Antibody substitutions against a DUF7344 domain-containing protein

A glutamate on a helix, met by two heavy-chain loops at once, stands out in the strongly acidic site where this antibody Fv is modelled. The target is a DUF7344 domain-containing protein from Natrialbaceae. All structures and binding effects here are model predictions, so experiments might show something different.

Target sequence: MVSLNTVFELLSDERRRHVLYYLRDHGGEVSVEELIDTVAEWETNTPPPAIPDEFLAELELELQHVHLPKASTVEFIEYVPEDGVVRIRGAPSEFTTVVTVARLIERPTEE

Starting design: VH: QVQLVQSGAEVKKPGASVKVSCKASGYTFTAYPIHWVRQAPGQGLEWMGRIPPNSGITKYAPRLQDRVTMTRDTSTSTVYMELSSLRSEDTAVYYCARSQGYSALGYWGQGTTVTVSS VL: DVVMTQSPLSLPVTLGQPASISCKSSQSLVHEDEPSYLHWFQQRPGQSPRRLIYKVSDRSSGVPDRFSGSGSGTDFTLKISRVEAEDVGVYYCMQTFQRTLTFGQGTRLEIK

Folding the sequences together gives this model.
């Protein structure tokens, strides 16, 4: 069970929201490298090969030090730095419902 | 027990293409990018590129980007590397390696020898 | 691309003596004081490369503690406190600071 305060805190940052949307959409386990590509493409509206390495390096640092540690404060999200992966398993329905609604409102994949 | 098992040795003529496979097991295939690294006889290691199996969004070494293609088949947990317009300097052992944190390559395949000769 | 330069390229060592391999990058591998993008690999004769050290100083599982890594910025060092016969092979540094990964030229370690 997870509190609404915790759910809203996880969703309070745009980059962290896109990490959560991607985890929700692509099953329970994804690489940090893939998360970097996905978030960068969303922010810049540019395919990853065309994104400057400095932008990607800054984003990687922020994910590793801020967003992934924050997301992993709940027991159903695990960040494993040695393996470079994030897992989401057994997320409560209230978390998945709020993430789904947030995604609809923000329209991260609408064209 | 992570395993990466590559296809067998190949002999090719200049101008041909080669496609090497790398079958992964012992982990969640879609969660970890696969990189390709080659080593010419008596030479060091050269990174060729990588593919994350879930997204398929590739990155190639600039020197090879016009000739290399990496693909995957998630139903067989297999990654492919194809190198076209082969030259004698493409003679090498080709390795696949699985990414880990900080893109450190923690697990390596056994290597595939590709020989390009007239 | 980041150029990685190793020295020496050939390193003959007496059994039981220390060895040191230098790796220098053409640009800093530190972003906001996070020196995590330099890794070391060992390739024994006839074998695939094996990750030895990652994130500058973290030993991979099963790597003896006689291996250590250090450095930051552009200068990195791999040390073997006491060389054993099984340490024969080629050692490579690799940077992952950029998405185009690059290796050093390799250092061949041999027993005198």
């Amino acid at each position: 069970m997870v509190s609404l305060n915790t759910v809203f805190e996880l969703l309070s940052d745009e980059r962290r929201r896109h990490v959560l949307y991607y985890l929700r959409d692509h099953g329970g386990e994804v690489s940090v490298e893939e998360l970097i590509d996905t978030v960068a493409e969303w922010e810049t509206n540019t395919p990853p090969p065309a994104i400057p390495d400095e932008f990607l390096a800054e984003l990687e640092l922020e994910l590793q030090h801020v967003h992934l540690p924050k997301a992993s404060t709940v027991e159903f999200i695990e960040y494993v730095p040695e393996d470079g992966v994030v897992r989401i398993r057994g997320a409560p329905s209230e978390f998945t419902t709020v993430v789904t609604v947030a995604r609809l409102i923000e329209r991260p994949t609408e064209e | 027990q992570v395993q990466l098992v590559q296809s067998g040795a190949e002999v090719k003529k200049p101008g041909a293409s080669v496609k090497v496979s790398c079958k992964a097991s012992g982990y969640t295939f879609t969660a970890y990018p696969i990189h390709w690294v080659r080593q010419a006889p008596g030479q060091g290691l050269e990174w060729m590129g990588r593919i994350p199996p879930n997204s398929g969004i590739t990155k190639y070494a600039p020197r090879l980007q016009d000739r290399v293609t990496m693909t995957r088949d998630t139903s067989t947990s297999t990654v492919y590397m194809e190198l076209s317009s082969l030259r004698s300097e493409d003679t090498a052992v080709y390795y696949c390696a699985r990414s880990q944190g900080y893109s450190a390559l923690g697990y390596w395949g056994q290597g595939t020898t590709v020989t390009v000769s007239s | 691309d980041v150029v990685m330069t190793q020295s020496p390229l050939s390193l003959p060592v007496t059994l039981g003596q220390p060895a040191s391999i230098s790796c220098k990058s053409s640009q800093s591998l530190v972003h906001e004081d996070e020196p995590s993008y330099l890794h070391w690999f060992q390739q024994r004769p006839g074998q695939s490369p094996r990750r030895l050290i990652y994130k500058v100083s973290d030993r991979s599982s099963g790597v003896p503690d006689r291996f250590s890594g250090s450095g930051s910025g552009t200068d990195f060092t791999l040390k073997i406190s006491r060389v054993e016969a099984e340490d024969v092979g080629v050692y490579y540094c690799m940077q992952t600071f950029q998405r185009t990964l690059t290796f050093g030229q390799g250092t061949r370690l041999e027993i005198k």

That glutamate is target E33. Antibody residues are marked heavy or light and numbered sequentially along each chain. Each variant is compared with the running best, which at first is the starting design.

1. What does heavy R50Y do in CDR-H2? Predicted affinity decreases. The arginine forms a salt bridge with target D37, whereas the tyrosine variant cannot be placed reliably. A neutral ring probably makes a poor substitute for a positive charge facing a carboxylate, and heavy R50 stays.

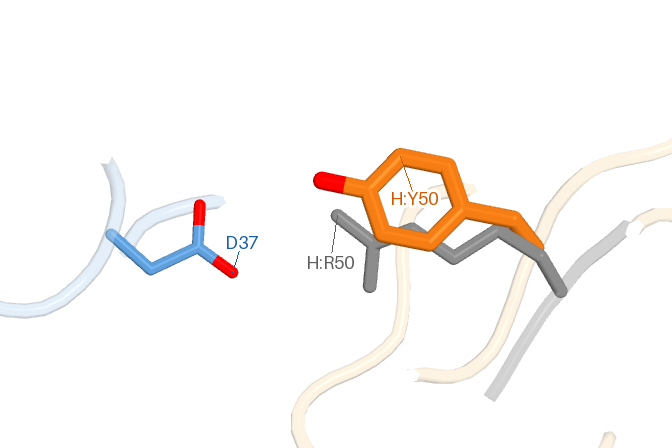
Heavy R50Y beside target D37, with the old side chain gray, the new one orange and the target residue blue. The close-ups each come from a single predicted structure, whose polar contacts are dashed; only those that persist from model to model count as bonds in the text.

2. How does heavy A31R fare in CDR-H1? The predicted effect is negative. Alanine rests against target E29 while its backbone hydrogen-bonds to that of target S31. The arrangement with arginine is uncertain, but such a close backbone approach may leave little room for a long side chain, even one of favorable charge.

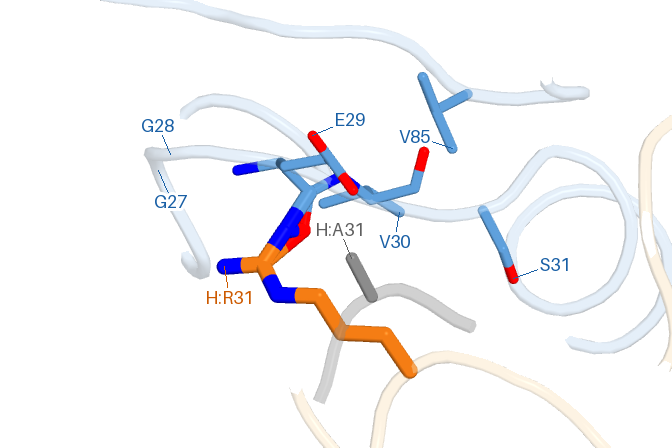
Heavy A31R with target E29, V30, S31 and V85.

3. What follows from heavy S99H in CDR-H3? The variant is predicted to bind more weakly. Serine donates a hydrogen bond to target E33, and no dependable geometry emerges for histidine. Its ring can also hydrogen-bond, but may not fit where the small hydroxyl does.

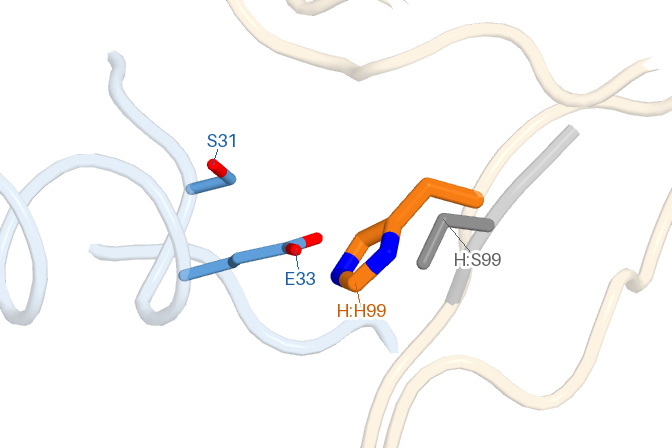
Heavy S99H near target S31 and E33.

4. What happens with heavy N54V in CDR-H2? The modelled interface deteriorates. Asparagine lies against target H26 and E34 and hydrogen-bonds to the latter. Valine's contacts are unresolved, though its lack of a polar group is a plausible cause.

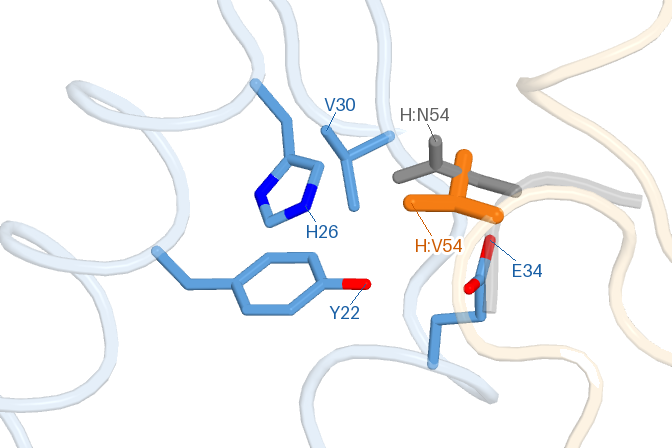
Heavy N54V among target Y22, H26, V30 and E34.

5. How does CDR-H3 respond to heavy G101E? There is a predicted loss. Glycine makes a backbone-to-backbone hydrogen bond with target E82, and the variant has no trustworthy placement. Glutamate brings both bulk and negative charge toward an acidic stretch, and either could be responsible.

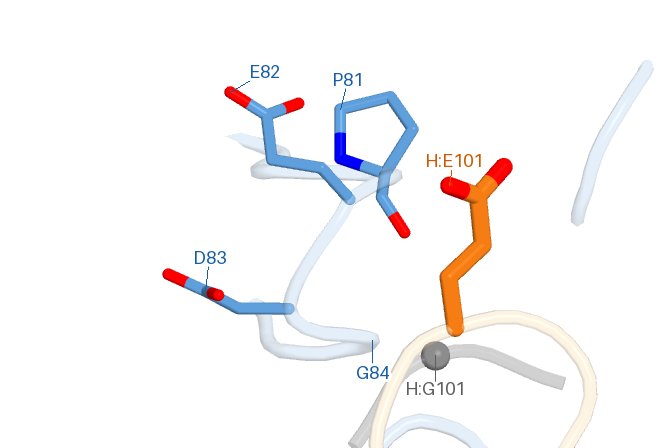
Heavy G101E alongside target P81 through G84.

6. What is the effect of heavy S99M? Predicted affinity decreases. Methionine cannot reproduce the serine's hydrogen bond to target E33, and where it would settle is unclear. Together with the histidine variant, this suggests a preference for a small polar side chain.

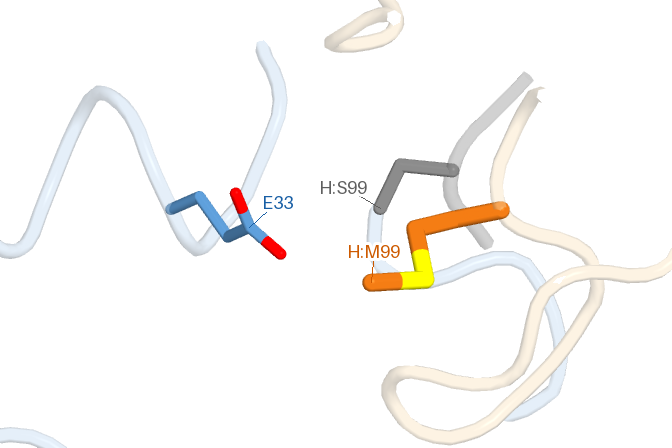
Heavy S99M next to target E33.

7. Where does heavy S55L, in CDR-H2, leave the design? It is predicted to bind more weakly. Serine sits against target E34, with a hydrogen bond that involves backbone. The leucine variant is not modelled with confidence, but a larger, oily group seems ill suited to the edge of a carboxylate.

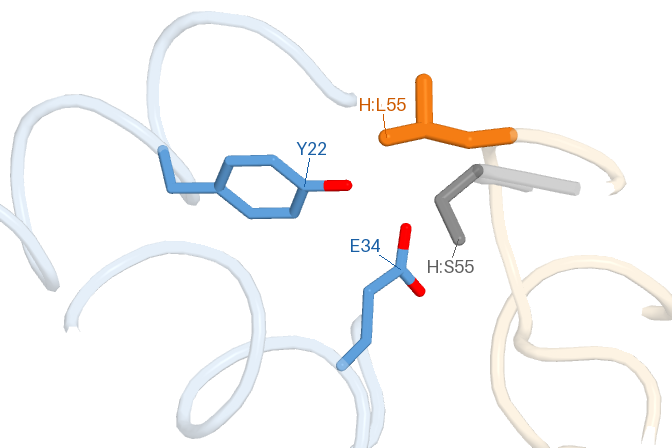
Heavy S55L laid onto the earlier design's pose, with target Y22 and E34.

8. Does heavy Y102H, in CDR-H3, help or hurt? Its predicted effect is negative, and the starting design remains the running best. Tyrosine leans on target Q64, while histidine's position is undetermined. The smaller ring may offer less surface for that contact.

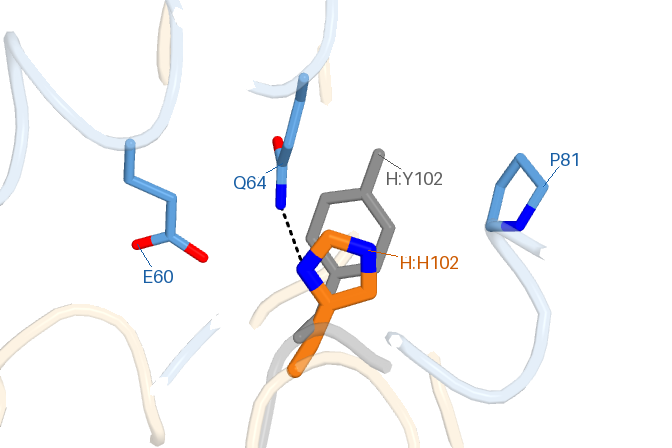
Heavy Y102H with target E60, Q64 and P81.

9. What comes of heavy P52F in CDR-H2? A large predicted gain makes this variant the running best. Proline has no lasting target contact, whereas phenylalanine lies against target E33, E34 and D37. Heavy R50 adds a salt bridge to target E33, and heavy S55 adds a hydrogen bond to target E34. In exchange, target E33 loses its packing with heavy P33 and its hydrogen bond with heavy S99, and heavy I57 leaves target P48. The ring probably fills a gap over the helix, since even acidic side chains have carbon stems to pack against.

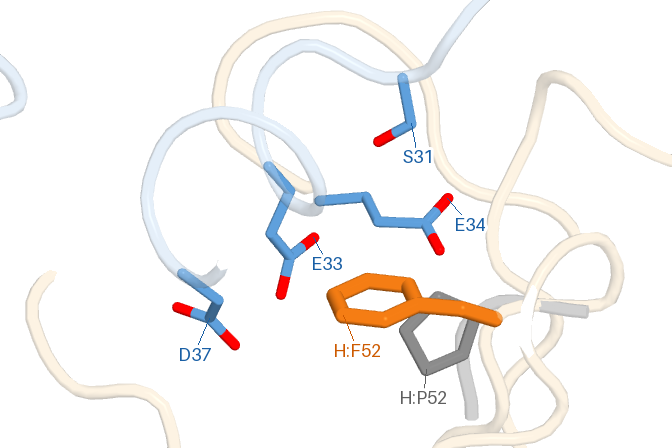
Heavy P52F with target S31, E33, E34 and D37.

10. How does light F97M fare in CDR-L3? Predicted affinity increases, and the substitution joins heavy P52F in the running best. Neither side chain touches the target consistently, although heavy A31 gains contact with target V30. The contacts give no direct explanation.

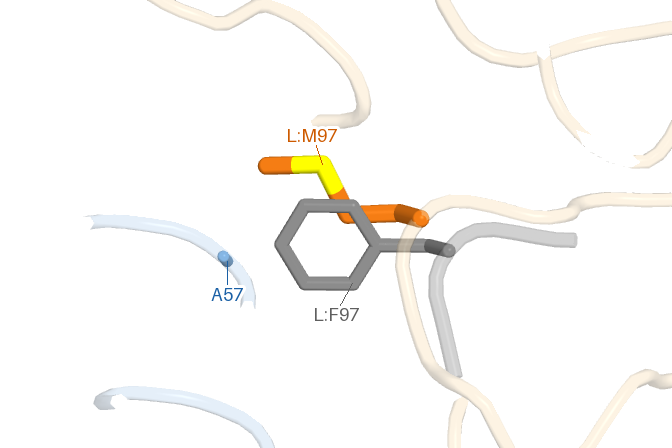
Light F97M shown with target A57.

11. What does heavy S55K do? The modelled interface deteriorates sharply. In the running best, serine engages target E34 through both backbone and side-chain hydrogen bonds, and lysine finds no reliable position. As with leucine, size may be the trouble, and a complementary charge does not appear to make up for it.

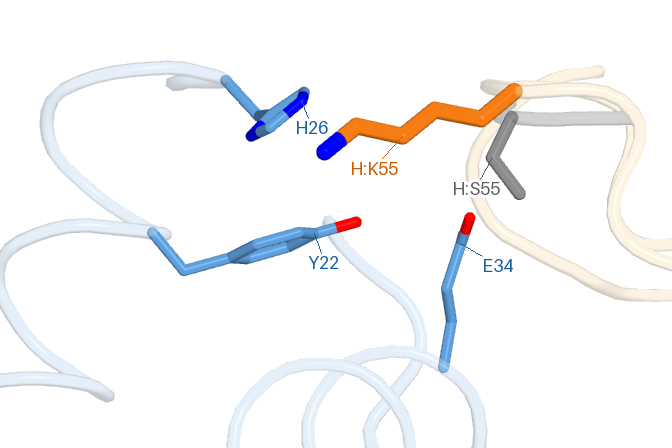
Heavy S55K laid onto the earlier design's pose, with target Y22, H26 and E34.

12. What results from heavy F52L? The variant is predicted to bind much more weakly. Leucine still meets target E33 and D37 but misses E34. Elsewhere, heavy S103 loses its hydrogen bond to target E33, heavy A31 leaves target V30, and light Y54 no longer packs against target E82. The broad aromatic ring seems to cover this helix better than either leucine or proline.

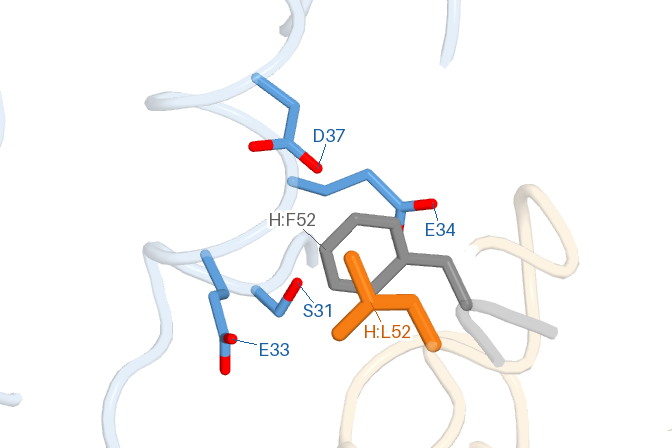
Heavy F52L with target S31, E33, E34 and D37.

13. How does light D58G, in CDR-L2, turn out? It brings a large predicted loss. Aspartate sits close to the like-charged target E82, so removing it might look helpful. Yet glycine makes no stable contact, and the framework residue light Y54 loses its hydrogen bond and packing with target E82. Glycine's flexibility may unsettle the loop next to that tyrosine.

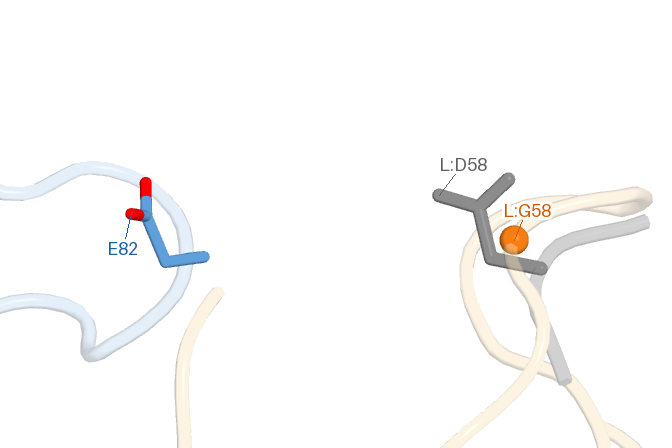
Light D58G near target E82.

14. What about heavy T30Y in CDR-H1? Predicted affinity decreases steeply. Threonine has no regular target partner, and tyrosine only grazes target E29 and E34. Heavy S99 regains its hydrogen bond to target E33, but heavy R50 loses its salt bridge there. Heavy Y32 also loses a hydrogen bond to target E29, and heavy A31 parts from target V30. The ring apparently disturbs its neighbors while adding little itself.

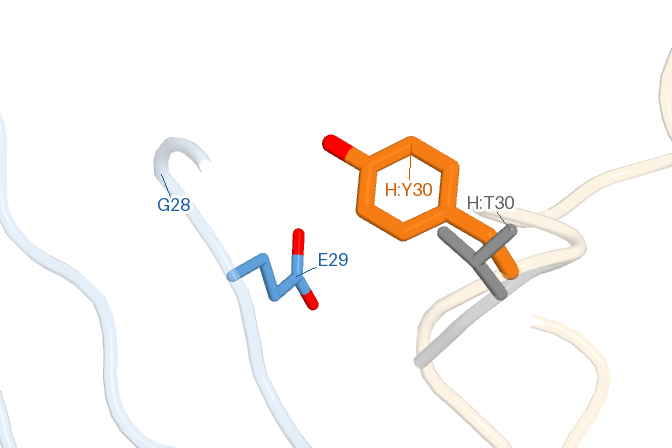
Heavy T30Y beside target G28 and E29.

15. What follows from heavy N54G? The predicted effect is strongly negative. In the running best, asparagine merely brushes target Y22, H26 and E34, and the glycine variant's geometry is uncertain. Such faint contacts do not explain the size of the loss. Since valine also fares worse, asparagine may help shape the loop.

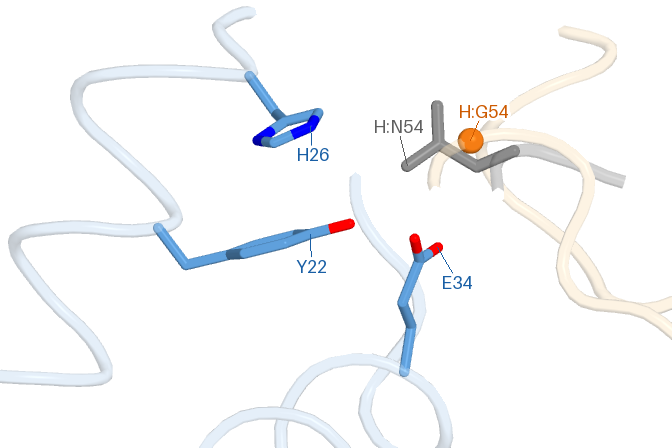
Heavy N54G with target Y22, H26 and E34.

16. How does heavy G101F compare with the running best? It is predicted to bind far more weakly. Glycine's backbone hydrogen-bonds to those of target E82 and D83, while phenylalanine cannot be confidently located. With charged and neutral replacements both disfavored, the position probably depends on glycine's small size or backbone freedom.

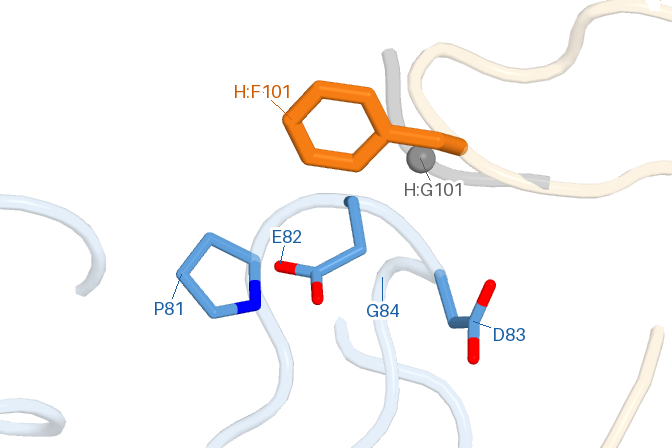
Heavy G101F alongside target P81 through G84.

17. What happens with heavy I57R in CDR-H2? The modelled interface improves, and this variant becomes the running best. Isoleucine no longer has a persistent target contact, whereas arginine forms a salt bridge with target E41 and rests on target P48. Its length and charge likely let it reach an acid that isoleucine cannot use.

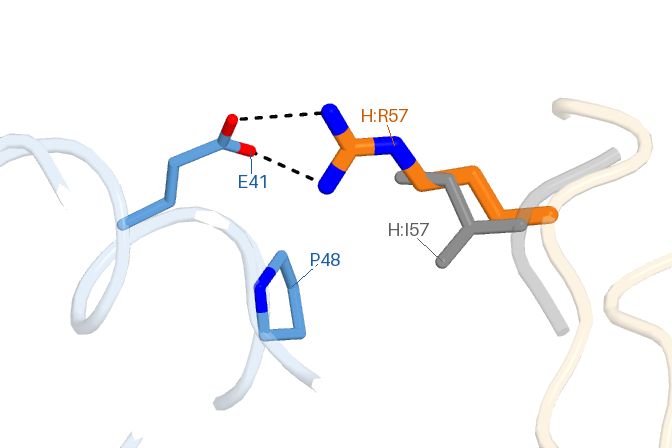
Heavy I57R with target E41 and P48.

The best design overall carries heavy P52F, heavy I57R and light F97M. Its interface is modelled with confidence, and it is predicted to bind much more tightly than the starting design.

Final design: VH: QVQLVQSGAEVKKPGASVKVSCKASGYTFTAYPIHWVRQAPGQGLEWMGRIFPNSGRTKYAPRLQDRVTMTRDTSTSTVYMELSSLRSEDTAVYYCARSQGYSALGYWGQGTTVTVSS VL: DVVMTQSPLSLPVTLGQPASISCKSSQSLVHEDEPSYLHWFQQRPGQSPRRLIYKVSDRSSGVPDRFSGSGSGTDFTLKISRVEAEDVGVYYCMQTMQRTLTFGQGTRLEIK

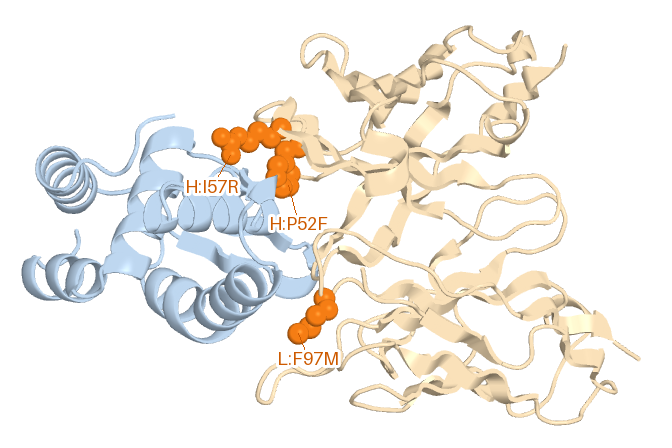
The whole final complex, with the target pale blue, the binder pale orange and the side chains that differ from the start as orange spheres.

The predictions favor a binder that meets the target's acidic helix with well-placed arginines and an aromatic ring. Heavy R50 and light R99 pair with target E33 and D37, heavy R57 reaches target E41, and heavy F52 covers target E33, E34 and D37. Small hydroxyl side chains complete this patch, with heavy S55 hydrogen-bonding to target E34 and heavy S103 to target E33.

Around it, heavy T28, A31 and Y32 hold target E29, heavy G101 and light Y54 engage target E82, and CDR-L1 lies over target L61. The models prefer alanine at heavy 31, asparagine at heavy 54, serine at heavy 99, glycine at heavy 101, tyrosine at heavy 102 and, for unclear reasons, methionine at light 97.

They disfavor added bulk at heavy 30, 31, 55, 99 and 101, a smaller side chain at heavy 52, and glycine at heavy 54 or light 58. Even on so acidic a surface, added positive charge is predicted to help only where it appears to have both room and a partner within reach.